Researcher: How does a binder grip a site made of loops and strand edges, where polar groups lie among prolines and aromatic rings? The target is a peptidase inhibitor of family I36 from Amycolatopsis, possibly one domain of it, and the design is a 94-residue minibinder.

Target: MFVMLLGTASLVAAPSTANADASCPYLRLCIWDGFNYNGAKEYLFECKLINIGEFGWSDRTKSFKNNQSPGTVATFFNWDGQKWVYLDRSVAPGFIPVVNFPIRTTDAIQVC

Starting binder: QTEEEVIEEVEKVLKKKKGKNKILAKNLTLAQAKKLHKKIIAKAEKKGFKVYAAIDEEYLFLEVDAQNKKGRVINFQFRIDDEGGIGLYVYDQQ

Folding the sequences together gives this model.
Amino acid sequence: MFVMLLGTASLVAAPSTANADASCPYLRLCIWDGFNYNGAKEYLFECKLINIGEFGWSDRTKSFKNNQSPGTVATFFNWDGQKWVYLDRSVAPGFIPVVNFPIRTTDAIQVC
Amino acid sequence: QTEEEVIEEVEKVLKKKKGKNKILAKNLTLAQAKKLHKKIIAKAEKKGFKVYAAIDEEYLFLEVDAQNKKGRVINFQFRIDDEGGIGLYVYDQQ
């Protein structure tokens, strides 16, 4: 009986994903590994080329928000084994709940 | 600028097929922003938008991202304005 109550609590208490928050505070570029701003989220705000593979984000981007100051360009790259290959760019503000197929392979982002 | 006037502008944004980016309010307190945030969610849902909303008090940032079935994305965000209060900004994609 008590075990069934714990099982019921598990069904009700399935934890929400830690980074399921759709928020992307101003002056940031945010990437998610789920569509529609679901799943894990990473904040990027340094104006430089960031190799997102260095912290385990290669090939994971499924949605993003470019909420940097208006007009700021974020550029997405793939590593082909030899060089960074351009995939696409986003001019702030951009709110993309489902990225195109090239962006799903992103290995680095020039944040601005 | 009254809450009712701001909500009227929000309703105009939601009614249009495509709008422009603009500022709907300035100099709000956090309490005013929270109240408007709740009302914007309700208005967007009533108009058939799917809403992803958040409040991030650490950054004084509140957000309503509204998406309809036709692919229109409207982002309402509350953030620090140029007068030292909280401004309401709208970004309208497609």

Modeller: The binder faces it with a sheet. Every structure and change in binding here comes from computation, not measurement.

Researcher: What does F61I do? The binder's Phe61, on strand 3, rests against the target's Cys24 and Pro25.

Modeller: Predicted affinity decreases. Ile61 keeps Pro25 but loses Cys24, perhaps because the shorter, branched side chain cannot reach it. New backbone hydrogen bonds from binder Ile55 to target Asn19 and Ala20 do not compensate.

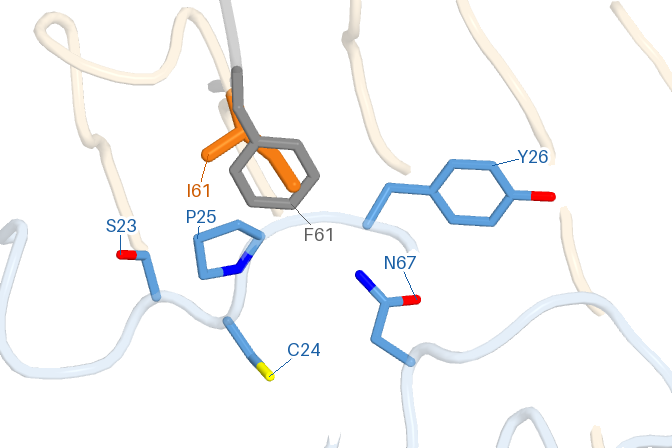
F61I beside target Cys24, Pro25 and Tyr26, with the old side chain gray, the new one orange and target residues blue. Only one of the repeated predictions is pictured each time, with dashes for its possible hydrogen bonds; the text counts only contacts that most of the models share.

Researcher: Back on the starting sequence, what about A54K? Binder Ala54, on strand 2, touches target Ser23.

Modeller: Predicted affinity falls steeply, and no reliable bound arrangement emerges. A long, charged side chain probably cannot fit where a methyl group sat.

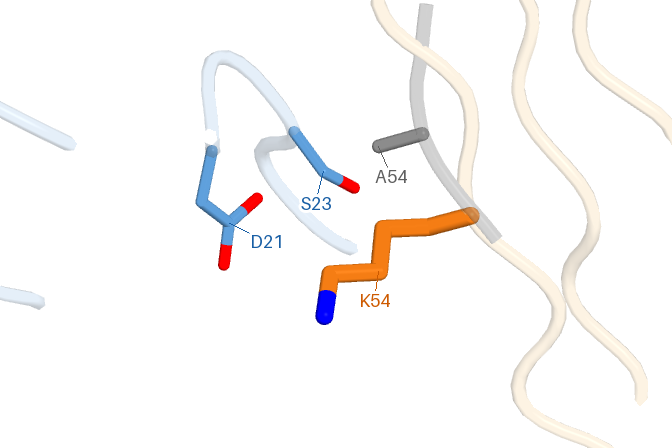
A54K with target Asp21 and Ser23.

Researcher: And V73K/N75W, both on strand 4? Binder Val73 only grazes target Phe95 and Pro97, while Asn75 lies against Phe95.

Modeller: Predicted affinity increases, and this mutant becomes the parent sequence. Trp75 spreads across the target's Lys65, Asn66, Asn67, Pro93, Gly94 and Phe95. Lys73 leans on Phe95 and hydrogen-bonds to its backbone, while binder Gln93 loses its own bond to that backbone. The broad indole plausibly buries more surface, but the credit cannot be divided between the edits.

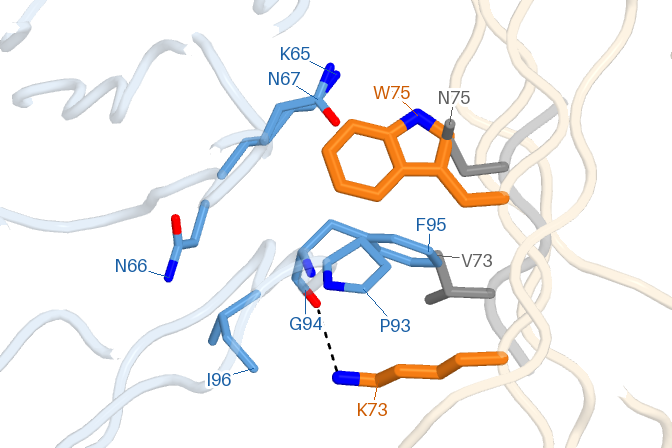
V73K/N75W with target Lys65, Asn67, Pro93 and Phe95.

Researcher: How does A54L/D65Y fare? Binder Ala54 now touches target Ala22 and Ser23. Binder Asp65, on strand 3, forms a salt bridge with target Lys65 and contacts Phe95.

Modeller: There is a large decrease in predicted affinity, with no dependable pose. Leucine may crowd the target, and tyrosine cannot form the salt bridge. Either could be responsible.

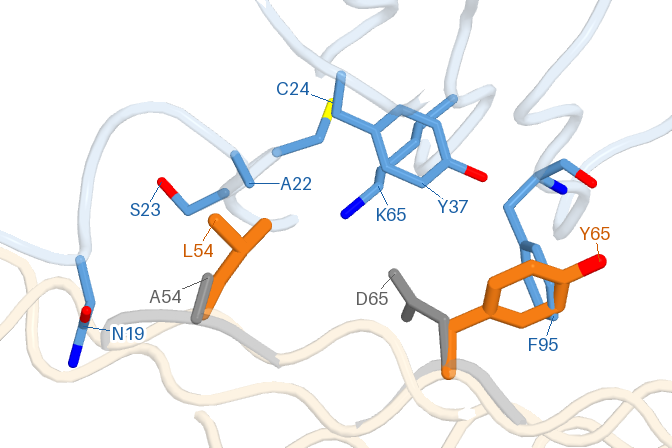
A54L/D65Y laid onto the parent's pose, with target Ala22, Ser23, Lys65 and Phe95.

Researcher: What happens with Y52T? Binder Tyr52, on strand 2, hydrogen-bonds to target Asn36 and nestles against Asn36, Tyr37 and Pro97.

Modeller: Predicted affinity drops sharply, and the binder's placement becomes uncertain. Threonine has a hydroxyl too, but probably lacks the reach and flat surface to span those residues.

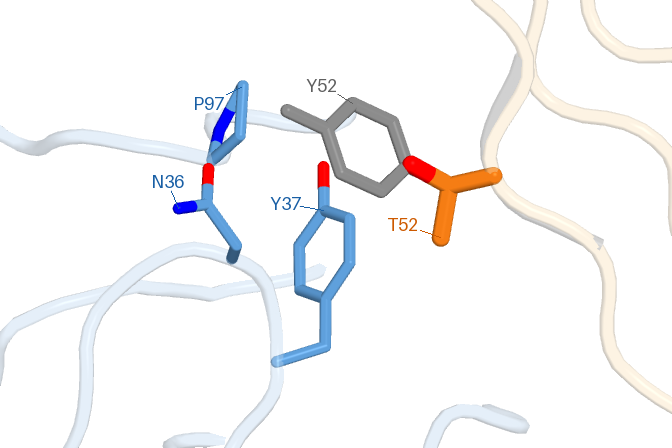
Y52T laid onto the parent's pose, with target Asn36, Tyr37 and Pro97.

Researcher: And G87A? Binder Gly87, on strand 5, has no consistent contact with the target.

Modeller: It increases predicted affinity, so Ala87 joins the parent sequence. Alanine makes no steady contact either, so the interface offers no explanation. Replacing flexible glycine may steady the sheet, but that is conjecture.

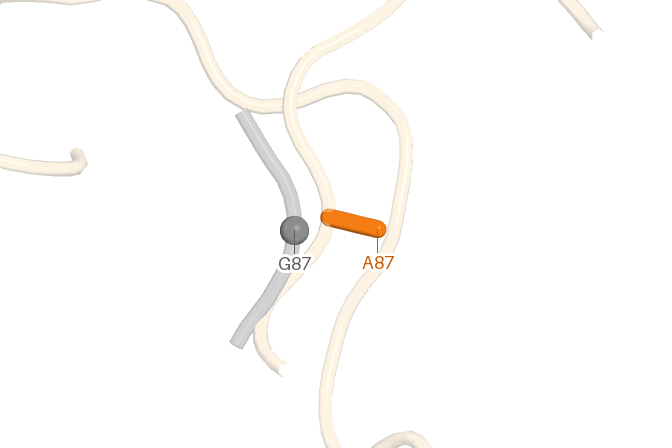
G87A, with no target residue close enough to be drawn.

Researcher: What does Y52T do with Ala87 in place? Binder Tyr52 still meets target Asn36, Tyr37 and Pro97.

Modeller: Predicted affinity decreases, though less severely than before. This time there is a pose, in which Thr52 touches only Tyr37. Losing Asn36 and Pro97 is the likely cost.

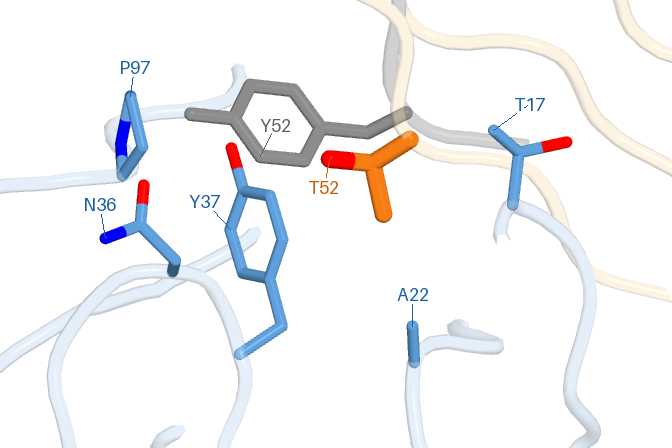
Y52T in the Ala87 background, with target Asn36, Tyr37 and Pro97.

Researcher: What about A53L/F61L? Binder Ala53, on strand 2, just brushes target Asn19, and Phe61 lies on Cys24 and Pro25.

Modeller: The pair decreases predicted affinity greatly and leaves no trustworthy pose. Leu61 may fit less well than the ring, or Leu53 may be too bulky. This mutant cannot tell us which.

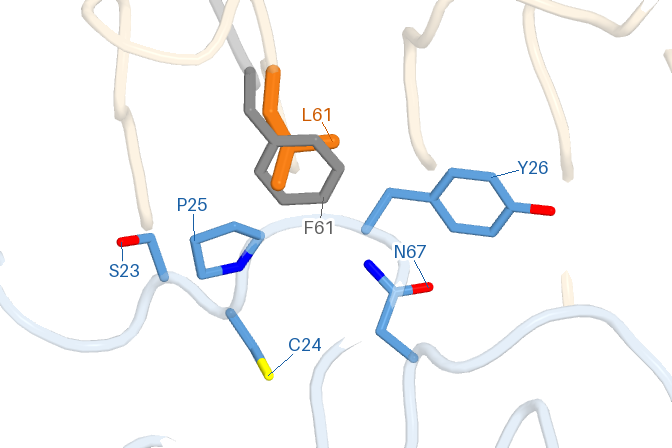
The F61L edit of the pair, with target Cys24, Pro25 and Tyr26.

Researcher: And D65K? The binder's Asp65 pairs with the target's Lys65 and touches Phe95.

Modeller: Predicted affinity plunges, with no settled binding position. The edit puts a positive charge opposite another, so repulsion probably replaces the salt bridge.

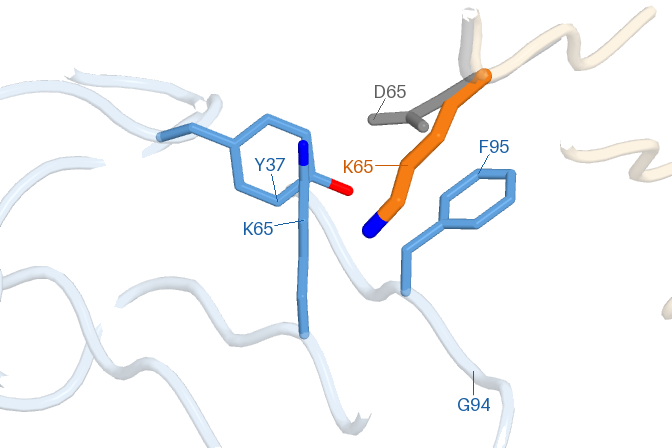
D65K laid onto the parent's pose, with target Tyr37, Lys65 and Phe95.

Researcher: How about Y52E, replacing the binder tyrosine that contacts target Asn36, Tyr37 and Pro97?

Modeller: A large loss of predicted affinity follows, and the pose is unresolved. Glutamate can accept hydrogen bonds, but its charge seems a poor substitute for a ring against tyrosine and proline.

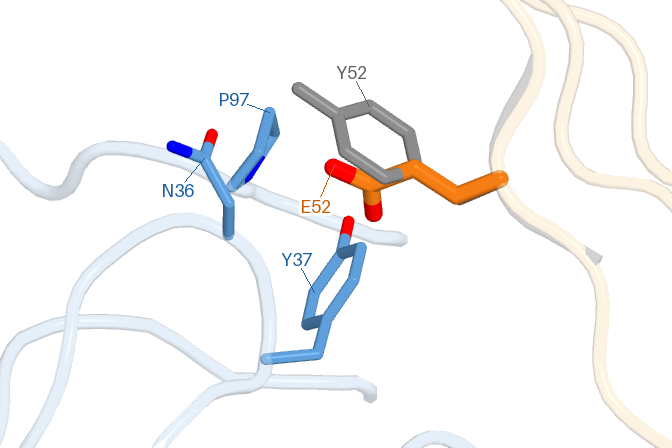
Y52E laid onto the parent's pose, with target Asn36, Tyr37 and Pro97.

Researcher: What does A54Y do? In this parent sequence, binder Ala54 sits against target Asn19, Ala22 and Ser23.

Modeller: Predicted affinity decreases heavily, without a credible pose. Lysine, tyrosine and, in a pair, leucine have all fared badly here. Their chemistry differs, which suggests that size is the problem.

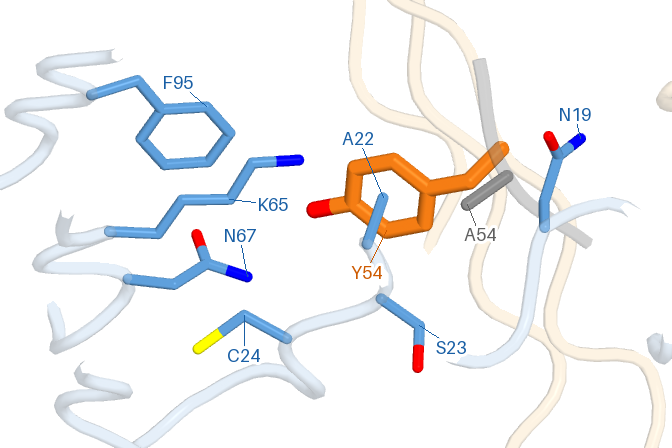
A54Y with target Asn19, Ala22 and Ser23.

Researcher: And A53R/E63K? Binder Ala53 skims target Asn19. Glu63, on strand 3, hydrogen-bonds to the target's Cys24 backbone and forms a salt bridge with its Lys65.

Modeller: Predicted affinity is much lower, and no convincing complex forms. Lys63 would forfeit the acceptor and face a like charge, a plausible cause. However, both mutants that enlarge Ala53 lose heavily, so Arg53 may contribute.

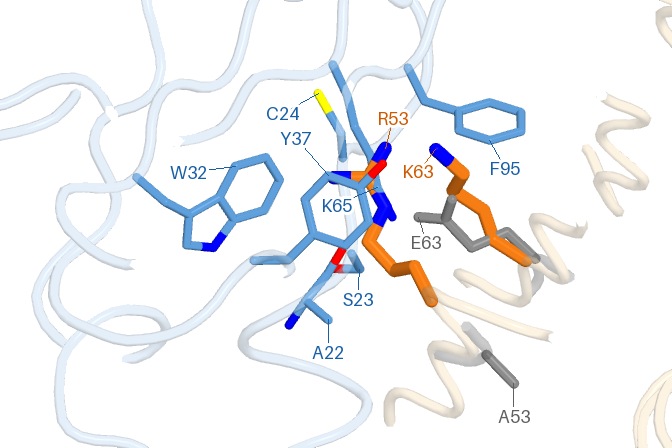
A53R/E63K laid onto the parent's pose, with target Ser23, Cys24 and Lys65.

Researcher: What about Y59V? Binder Tyr59, in a loop, contacts target Pro25 and Arg28.

Modeller: Predicted affinity is essentially unchanged, and the parent sequence keeps tyrosine. Val59 retains Pro25 but not Arg28, and binder Asp56 loses its hydrogen bond to target Ser23. Those lost contacts apparently contribute little.

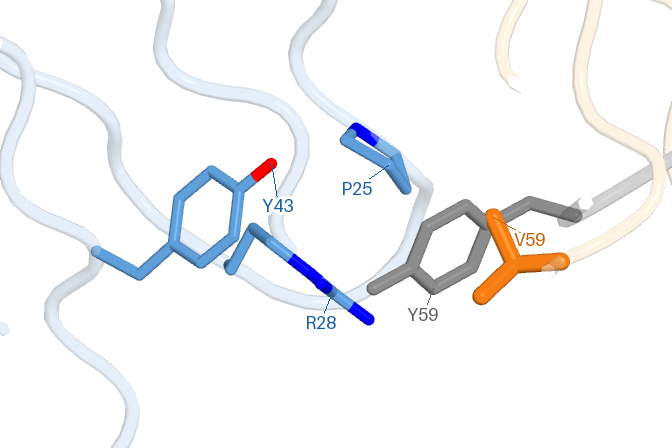
Y59V with target Pro25, Arg28 and Tyr43.

Researcher: And F61Q, at the binder ring that covers target Cys24 and Pro25?

Modeller: Predicted affinity increases, and Gln61 enters the parent sequence. It still touches Pro25 and now hydrogen-bonds to the backbone of Cys24 and Tyr26. An amide both donates and accepts, so it probably satisfies peptide groups that phenylalanine could only cover. Binder Glu63 and Asp65 also gain hydrogen bonds, to target Ser23 and Tyr37 respectively.

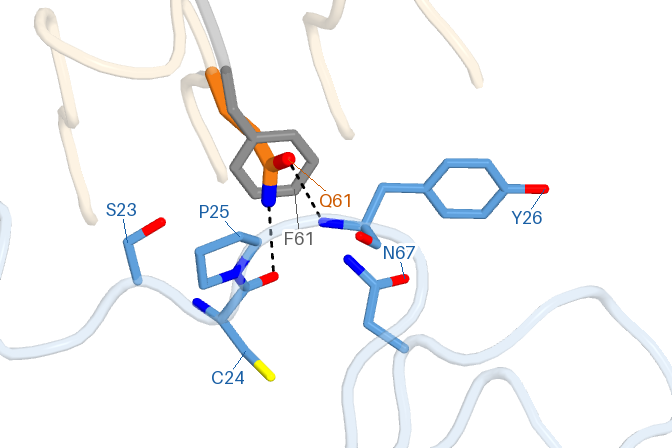
F61Q with target Cys24, Pro25 and Tyr26.

Researcher: What does Q61M do? Binder Gln61 has those backbone bonds to target Cys24 and Tyr26, plus the Pro25 contact.

Modeller: The edit decreases predicted affinity. Met61 keeps only Pro25, and binder Asp65 loses its packing against target Tyr37. Methionine is about as long as glutamine, which suggests that the amide supplies the advantage.

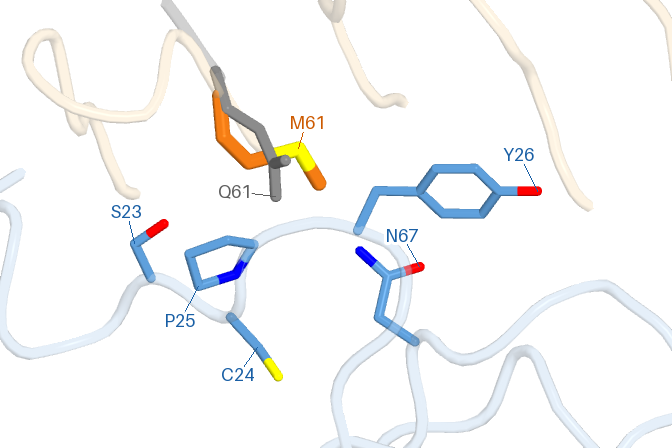
Q61M with target Cys24, Pro25 and Tyr26.

Researcher: And Y52E in the parent sequence carrying Gln61? Binder Tyr52 still hydrogen-bonds to target Asn36 and lies against Tyr37 and Pro97.

Modeller: Again predicted affinity decreases sharply. A pose does emerge, with Glu52 touching only Tyr37. Binder Ile55 also loses contact with target Ala18, and binder Asp65 its packing on Tyr37. The tyrosine seems to support neighbouring contacts as well as its own.

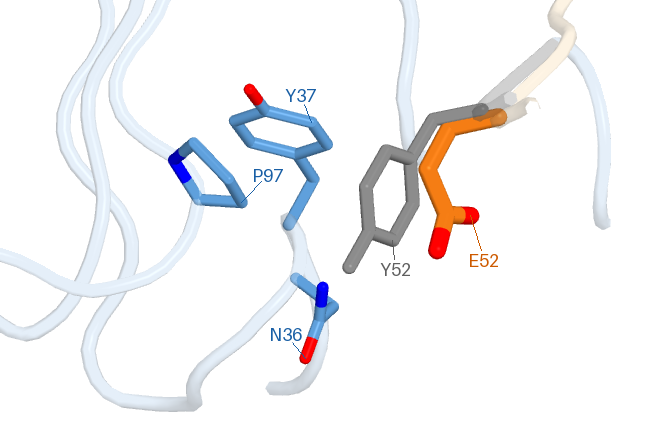
Y52E in the Gln61 background, with target Asn36, Tyr37 and Pro97.

Researcher: Which design comes out best overall?

Modeller: The one carrying F61Q/V73K/N75W/G87A. Its predicted affinity is far above that of the starting binder, and its interface is modelled with confidence.

Final binder: QTEEEVIEEVEKVLKKKKGKNKILAKNLTLAQAKKLHKKIIAKAEKKGFKVYAAIDEEYLQLEVDAQNKKGRKIWFQFRIDDEGGIALYVYDQQ

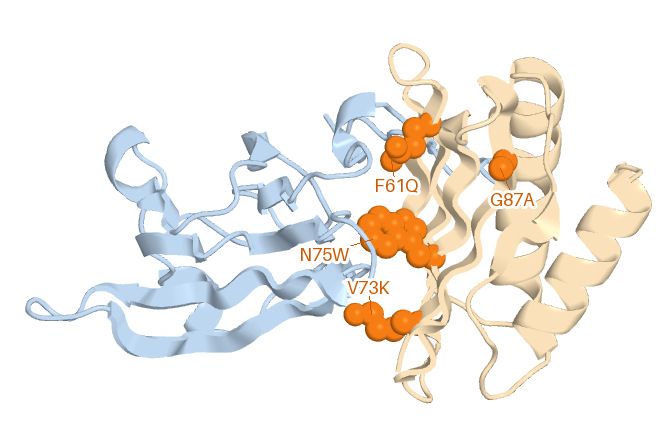
The final complex, with the target pale blue, the binder pale orange and side chains that differ from the start shown as orange spheres.

Researcher: So what does this target want from a binder?

Modeller: The predictions favor tyrosine at binder position 52, spanning target Asn36, Tyr37 and Pro97, and a small residue at 54, close against target Ala22 and Ser23. At 61 they favor glutamine, whose amide pairs with the target's backbone around Pro25. They favor acids at binder positions 63 and 65 facing target Lys65, though only 65 is tested alone.

Binder Lys73 and Trp75 are favored as a pair around target Phe95. Alanine is preferred to glycine at binder position 87, for reasons the contacts do not reveal, and position 59 tolerates valine.

The predictions argue against bulk at binder position 54 and possibly 53, positive charge opposite target Lys65, trading Tyr52 for threonine or glutamate, and replacing Gln61 with a nonpolar side chain.